The target is a helicase from Vibrio, possibly just one domain of it.

Target sequence: MRLQVGGLTKKHLLKHLSKKGVQLNAFAQQLFDDDKVECADEIQSFFLTIKTPFDFGLYFGATLGEMIEAASTQNLSPCPLVVAPYLRLQEIDLAKGEYLTVVSSPLSNDKAYPRGLYLRDLDDGFWLRGFRCSDDCIFPPSKKFVFVSEIAKEC

Starting minibinder: SSAAAEGKKVFDELMTQINAVFADVEDKTEMNQQDDMNKSLGSLALQANAMYQKAKKGDSSLIDSTKTDVQENLKKVIAQADETAKANQ

In silico complex, binder last:
Amino acid sequence: MRLQVGGLTKKHLLKHLSKKGVQLNAFAQQLFDDDKVECADEIQSFFLTIKTPFDFGLYFGATLGEMIEAASTQNLSPCPLVVAPYLRLQEIDLAKGEYLTVVSSPLSNDKAYPRGLYLRDLDDGFWLRGFRCSDDCIFPPSKKFVFVSEIAKEC
Amino acid sequence: SSAAAEGKKVFDELMTQINAVFADVEDKTEMNQQDDMNKSLGSLALQANAMYQKAKKGDSSLIDSTKTDVQENLKKVIAQADETAKANQ
């Protein structure tokens, strides 16, 4: 899937999320409050793909590191963190309670600091949530993760 | 071999049960609460797989004990997920 990212300040991006009824948990708020989380003025296009640990042959669950390593052999890479809020602004059909986790590079070596963002649709609304993850956290084999496809090219 | 066939049957049964508990944990809890339960489930899957690899070589010695151990520990993970879900209410 193709996604355009950029052109909004962080303040305006958060305002658009709020207008769409998107809720943030405390970890997501912590990430957006961090000055190191920047929103680019330039609009960029990314080709996104969804992969599970199962898709990488990791049938018993996987760490993020294992998935990122496996993804790199398929020309897939972590997303810019800002992909998550822009993806949430799209009309994405998630099953109720299903997770869609955006794989990004860590902002901090502190394992208590939020590792990234995910989308979830629940009875109480649409969520953009942060999560914490040590290097050894295990994710289920069928859990969906978003990567950037490096083979995508504008014609 | 009959060990390989019995091992595959038990392995498939256990993996079905493990994956159902993975889904149950995800449904009942928040992502930030799941790490210990997911680690337990991954370890049980590795244990089931190790049993199956021996059964493929004709060694059925771990089939019964692995089935018992995995199913007992799945009950503990289910209880932990239920307890976590109650605490969130």
């Amino acid at each position: 899937m193709r996604l355009q990212v950029g052109g909004l300040t962080k303040k305006h991006l958060l305002k658009h999320l709020s207008k769409k009824g998107v809720q943030l948990n405390a970890f997501a708020q912590q990430l957006f409050d961090d000055d190191k989380v920047e929103c680019a003025d330039e609009i960029q296009s990314f080709f996104l793909t969804i992969k599970t640990p199962f898709d990488f042959g990791l049938y018993f669950g996987a760490t993020l590191g294992e998935m990122i390593e496996a993804a790199s052999t398929q020309n897939l890479s972590p997303c810019p963190l800002v992909v998550a809020p822009y993806l949430r602004l799209q009309e994405i059909d998630l099953a109720k309670g299903e997770y869609l986790t955006v794989v990004s590079s860590p902002l901090s070596n502190d394992k208590a600091y939020p590792r990234g963002l995910y989308l979830r649709d629940l009875d109480d609304g649409f969520w953009l949530r942060g999560f914490r993850c040590s290097d050894d956290c295990i994710f289920p084999p069928s859990k969906k993760f978003v990567f950037v496809s490096e083979i995508a090219k504008e014609c | 071999s009959s060990a390989a066939a019995e091992g595959k049957k038990v392995f498939d049964e256990l993996m079905t049960q493990i994956n159902a508990v993975f889904a149950d944990v995800e449904d009942k809890t928040e992502m930030n609460q799941q790490d210990d339960m997911n680690k337990s489930l991954g370890s049980l899957a590795l244990q089931a797989n190790a049993m199956y690899q021996k059964a493929k070589k004709g060694d059925s010695s771990l089939i019964d004990s692995t089935k018992t151990d995995v199913q007992e520990n799945l009950k503990k993970v289910i209880a932990q997920a239920d307890e976590t879900a109650k605490a969130n209410q």

Nothing here is measured experimentally; all structures and binding effects are computational predictions.

## Trial 1: F22L

Is F22L, in the binder's first helix, an upgrade over the starting design?

Result: No, it is a large predicted downgrade. F22 rests against the target's P140 and P141, whereas the leucine variant cannot be placed reliably on the target. Prolines pair well with aromatic faces, which leucine lacks.

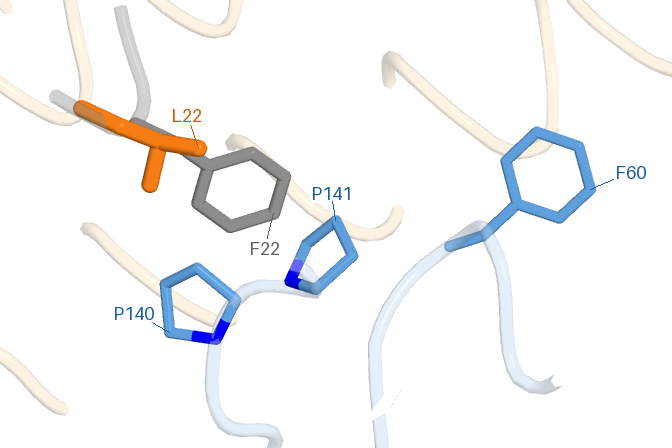
F22L near target F60, P140 and P141, with the old side chain gray, the new one orange and target residues blue. Dashes in these pictures mark polar contacts in a single prediction; the description keeps to bonds found in a majority of the models.

## Trial 2: E26L

Can E26L, in helix 1, be regarded as beneficial for engaging the target?

Result: No, it is predicted to be highly detrimental. Leucine still lies against target Y99 and P140, but loses the salt bridge to K143 and a backbone hydrogen bond to Y99. Nonpolar contact alone seems insufficient here.

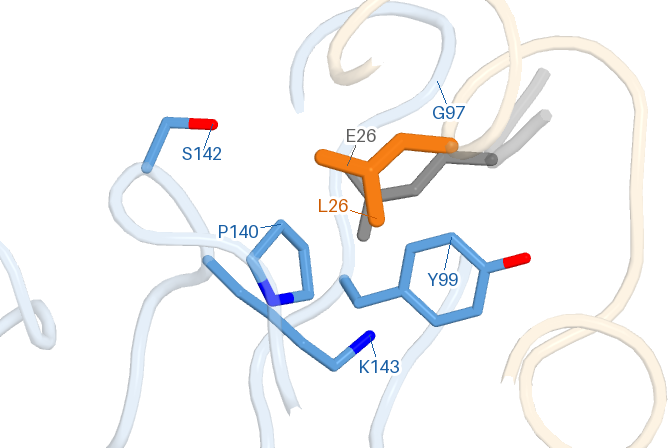
E26L with target Y99, P140 and K143.

## Trial 3: T29I

True or false: T29I, in the loop after helix 1, boosts predicted affinity.

Result: False; predicted affinity goes down. The backbone of T29 hydrogen-bonds to target Y99 and R120, and isoleucine keeps only the Y99 bond. Threonine may help shape the loop.

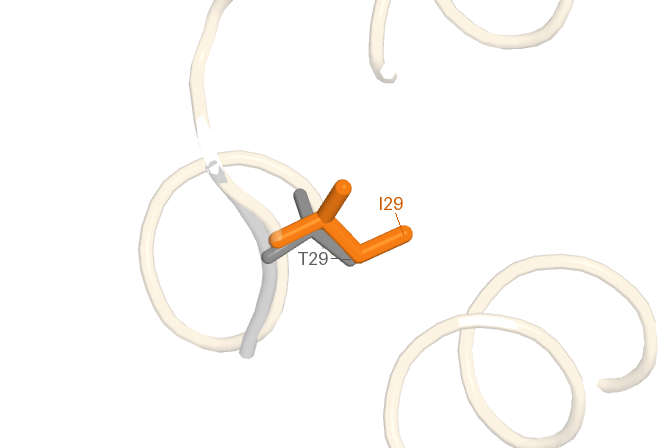
T29I, with no target residue close enough to draw.

## Trial 4: D69H

Is D69H, in helix 3, expected to keep, gain or lose binding?

Result: It is expected to gain binding, and becomes the current lead. Neither residue makes lasting contact with the target, so the interface offers no direct explanation.

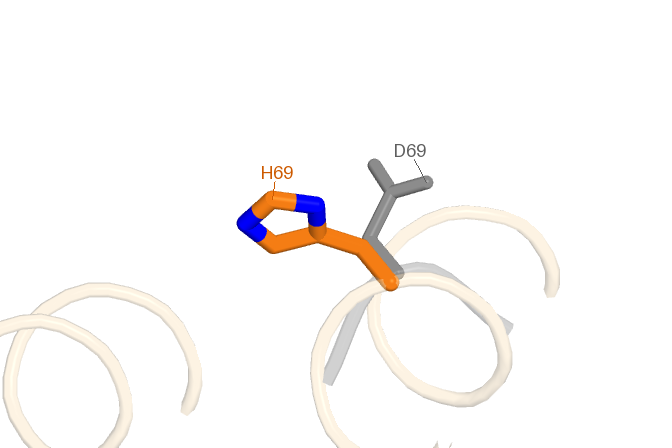
D69H, with no target residue within drawing range.

## Trial 5: D27K

Does D27K, in helix 1, make the binder stick better?

Result: No, predicted binding stays roughly where it was, and D27 remains. Aspartate only grazes target R120, while lysine hydrogen-bonds to it through its own backbone. That bond needs no particular side chain, which may be why reversing the charge matters little.

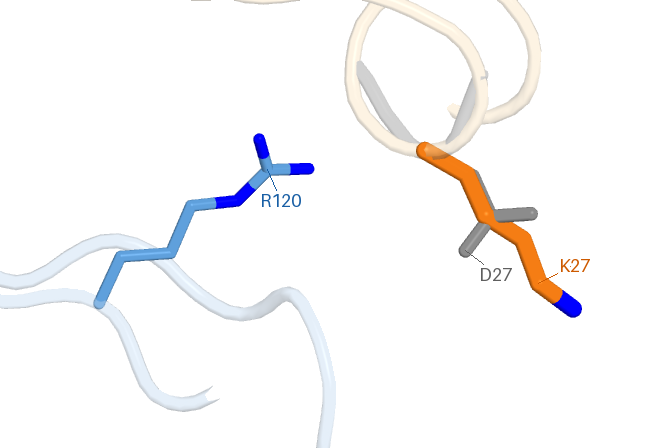
D27K beside target R120.

## Trial 6: E30D

Is the loop substitution E30D an improvement over the current lead?

Result: Yes, a predicted improvement, and it is carried forward. Both acids hydrogen-bond to target Y118 and form a salt bridge with R129, although aspartate gives up glutamate's packing against R129. The shorter side chain may hold the same polar contacts with less flexibility to lose.

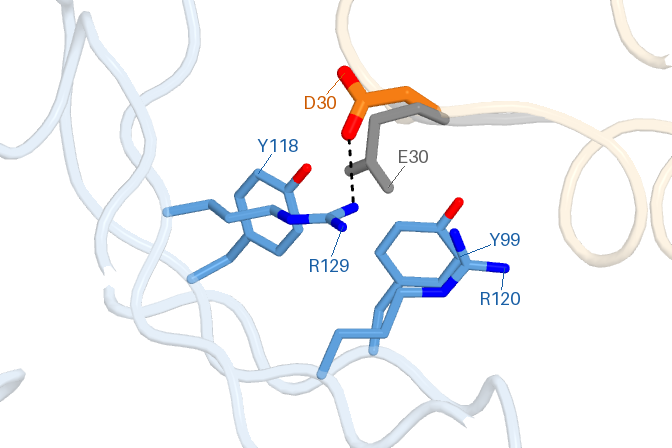
E30D with target Y99, Y118, R120 and R129.

## Trial 7: D35N

Is D35N, in helix 2, an upgrade over the current lead?

Result: No, it is a predicted downgrade. Asparagine removes a negative charge near target D136 and still touches C137, but loses the hydrogen bond to the I138 backbone. That bond appears to outweigh any relief from repulsion.

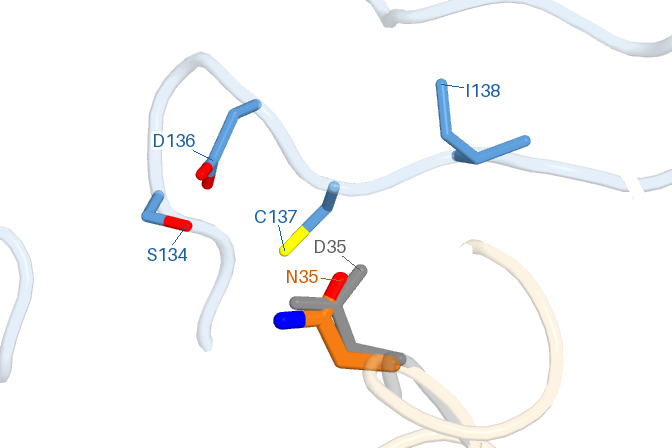
D35N with target D136, C137 and I138.

## Trial 8: N32D

Can N32D, early in helix 2, be considered beneficial?

Result: No, the model finds it strongly detrimental. N32 sits against target F27 and F131 and hydrogen-bonds to the backbone at G130 and R132. Aspartate gains a salt bridge to R132 but loses both bonds and the F131 contact, perhaps because it cannot donate a hydrogen bond as an amide can. The binder's D30, D35 and N38 also lose contacts.

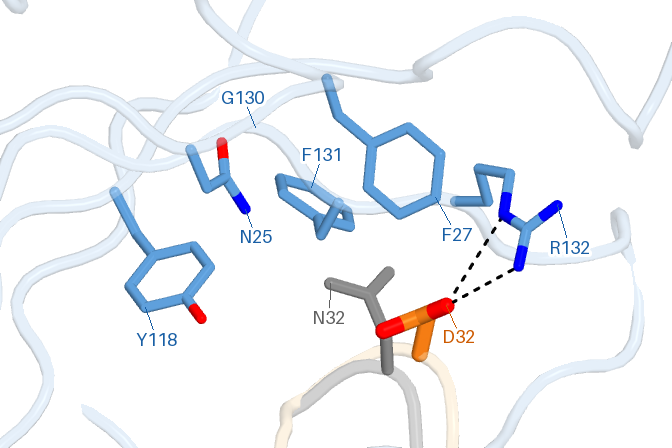
N32D with target F27, G130, F131 and R132.

## Trial 9: A45K

True or false: A45K, in helix 2, raises computed affinity.

Result: False; computed affinity falls sharply. Both residues touch target F60. Elsewhere, binder K39 gains a hydrogen bond to target S134, but binder F22, E26 and D27 lose contacts with P141, P140 and R120, respectively. The long lysine may nudge helix 1 out of position.

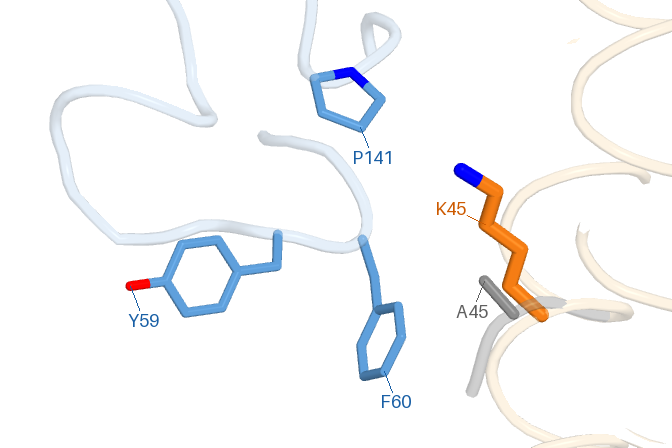
A45K with target Y59, F60 and P141.

## Trial 10: T29A

Should the loop variant T29A keep, gain or lose binding?

Result: It is predicted to lose a great deal. Like isoleucine, alanine keeps the backbone bond to target Y99 and drops the one to R120. Binder D30 and M31 gain polar contacts, while E26, D27 and N32 lose hydrogen bonds. Both replacements lack threonine's hydroxyl, which may organize this loop.

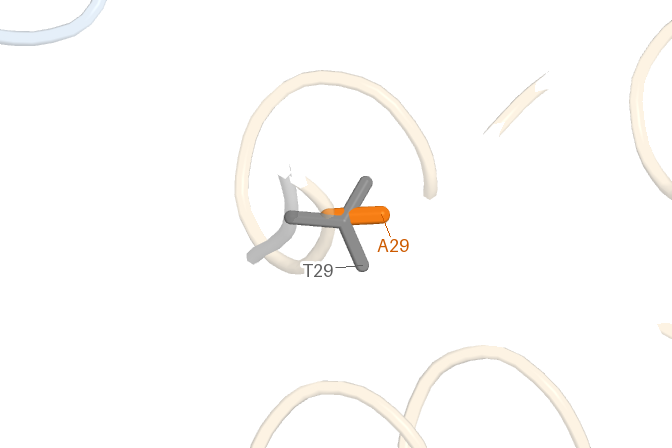
T29A, with no target residue near enough to show.

## Trial 11: D35G

Does D35G help the binder hold on to the target?

Result: No, predicted binding gets worse. Glycine gives up the contact with target C137 and the bond to the I138 backbone, while binder N38 and K39 lose packing against P140 and I138. As with asparagine, removing the charge near D136 does not appear to repay the lost bond.

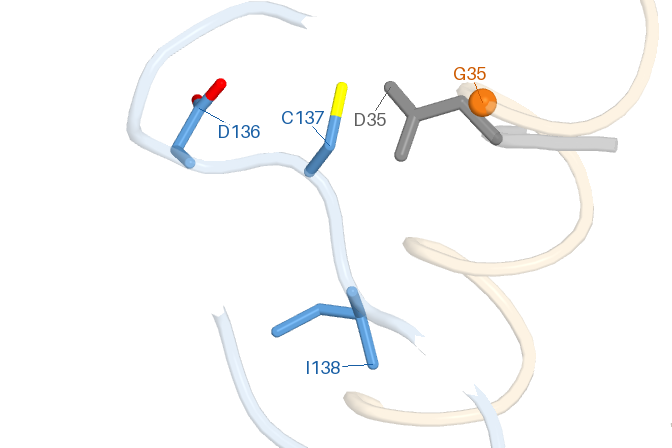
D35G with target D136, C137 and I138.

## Trial 12: Q34F

Is Q34F, in helix 2, an improvement on the current lead?

Result: No, it is predicted to be a long step backward. Q34 hydrogen-bonds to target Y99, and with phenylalanine no dependable binding arrangement emerges. The ring cannot replace that bond and may be too bulky.

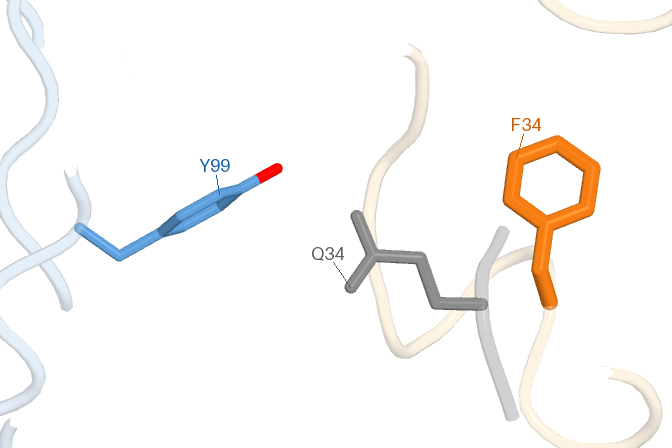
Q34F laid onto the earlier design's pose, beside target Y99.

## Trial 13: D30S

Is the loop substitution D30S an upgrade?

Result: No, it is a steep predicted downgrade. Serine merely brushes target Y99, giving up the Y118 hydrogen bond and the R129 salt bridge, and binder N32 loses its bond to G130. Shortening this side chain seems to help only while the carboxylate remains.

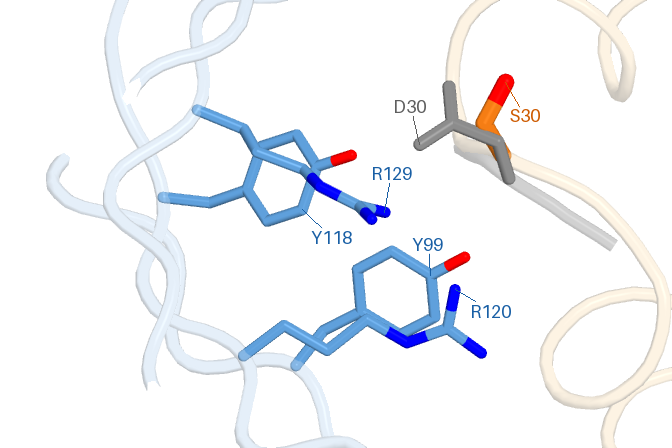
D30S with target Y99, Y118, R120 and R129.

## Trial 14: F22D

Can F22D be regarded as beneficial for binding?

Result: No, it is computed to be severely detrimental. The ring against target P140 and P141 is gone, and the complex has no trustworthy pose. A small, charged group is probably a poor partner for these nonpolar prolines.

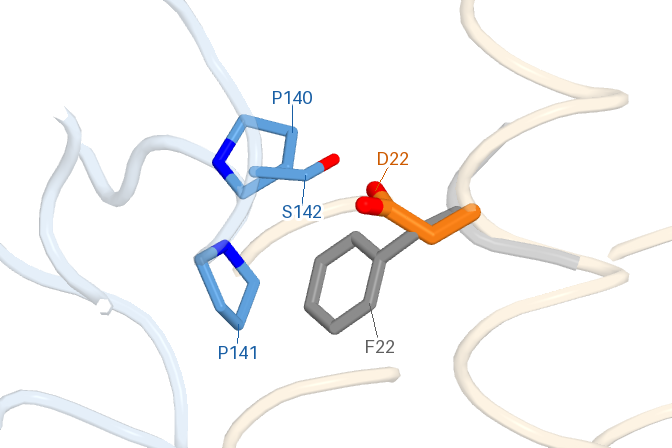
F22D laid onto the earlier design's pose, near target P140, P141 and S142.

## Trial 15: M31Y

True or false: M31Y, at the start of helix 2, increases modelled affinity.

Result: False; modelled affinity drops greatly. M31 nestles among target Y99, Y118, F131, F139 and K143. Tyrosine touches all of these and adds a hydrogen bond to T101, yet binder D27 and N32 lose their bonds to R120 and G130. A rigid ring may crowd a pocket that flexible methionine fits.

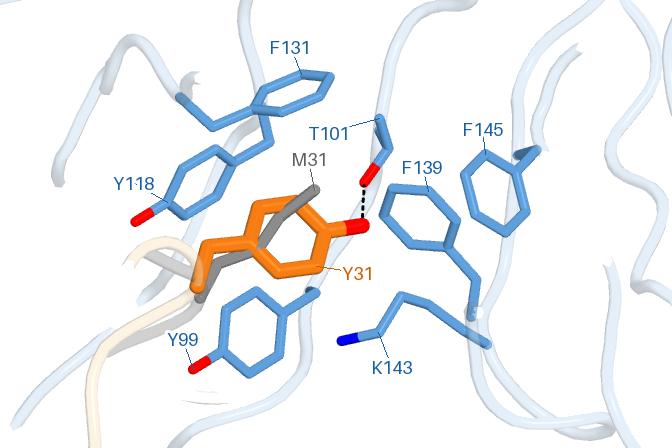
M31Y among target Y99, T101, Y118, F131, F139 and K143.

## Trial 16: F22L

Is F22L expected to keep, gain or lose binding now that the current lead carries D69H and E30D?

Result: It is again expected to lose heavily. Without phenylalanine against target P140 and P141, the binder's placement is uncertain, suggesting that the accepted substitutions cannot compensate for the missing ring.

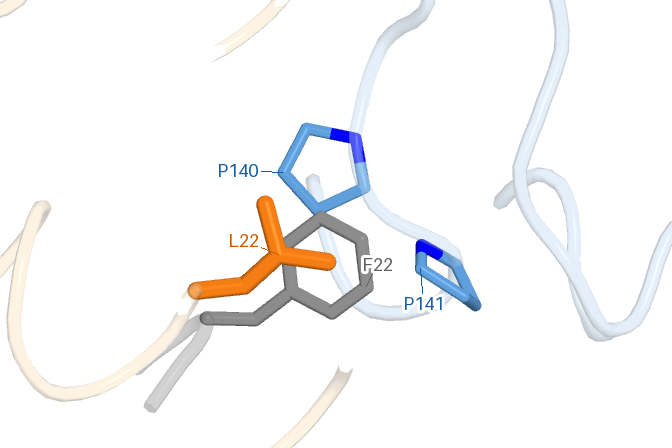
F22L with target P140 and P141.

## Trial 17: G42H

Does G42H, in helix 2, make the binder stick better?

Result: Yes, it improves predicted binding and is kept. Glycine scarcely reaches target F60, whereas histidine lies against F60 and I138 and hydrogen-bonds to the F60 backbone. Its polar ring appears to fill unused space while finding a bonding partner.

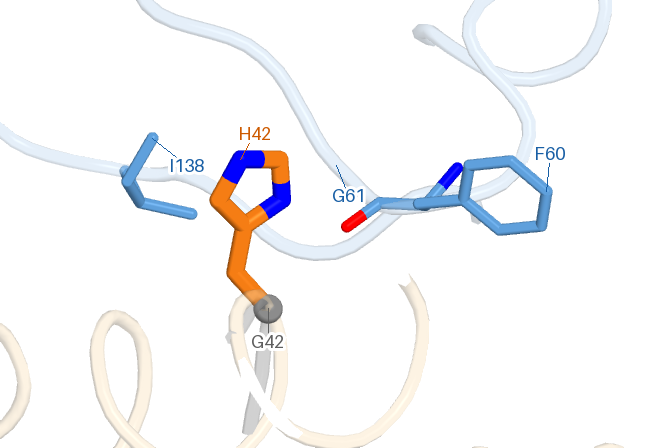
G42H with target F60, G61 and I138.

## What the target wants

The best design combines D69H, E30D and G42H, and is predicted to bind far better than the starting design, with a confidently modelled interface.

Final sequence: SSAAAEGKKVFDELMTQINAVFADVEDKTDMNQQDDMNKSLHSLALQANAMYQKAKKGDSSLIDSTKTHVQENLKKVIAQADETAKANQ

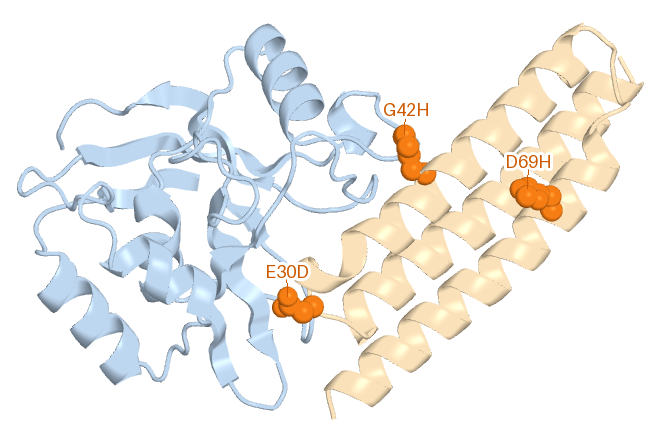
The final complex, with the target pale blue, the binder pale orange and the side chains that differ from the start as orange spheres.

The predictions favor closely fitted packing: binder F22 against target P140 and P141, and flexible M31 in the largely aromatic pocket. Target F60 suits a polar ring at binder position 42 and a small alanine at 45. Binder F11, M15, L46 and N49 also touch F60, though none is varied here.

Around these, the predictions favor acids at binder position 26, facing K143, and at 30, facing Y118 and R129, where aspartate beats glutamate. They prefer amides at 32, for the backbone of G130 and R132, and at 34, for Y99. Threonine suits position 29, and aspartate at 35 is worth keeping despite nearby D136. Position 27 tolerates either charge, and histidine at 69 helps for reasons the contacts do not reveal.

The changes to avoid, by these predictions, are removing the ring at 22, adding bulk at 31 or 45, and gaining one new salt bridge or hydrogen bond at the cost of several existing ones.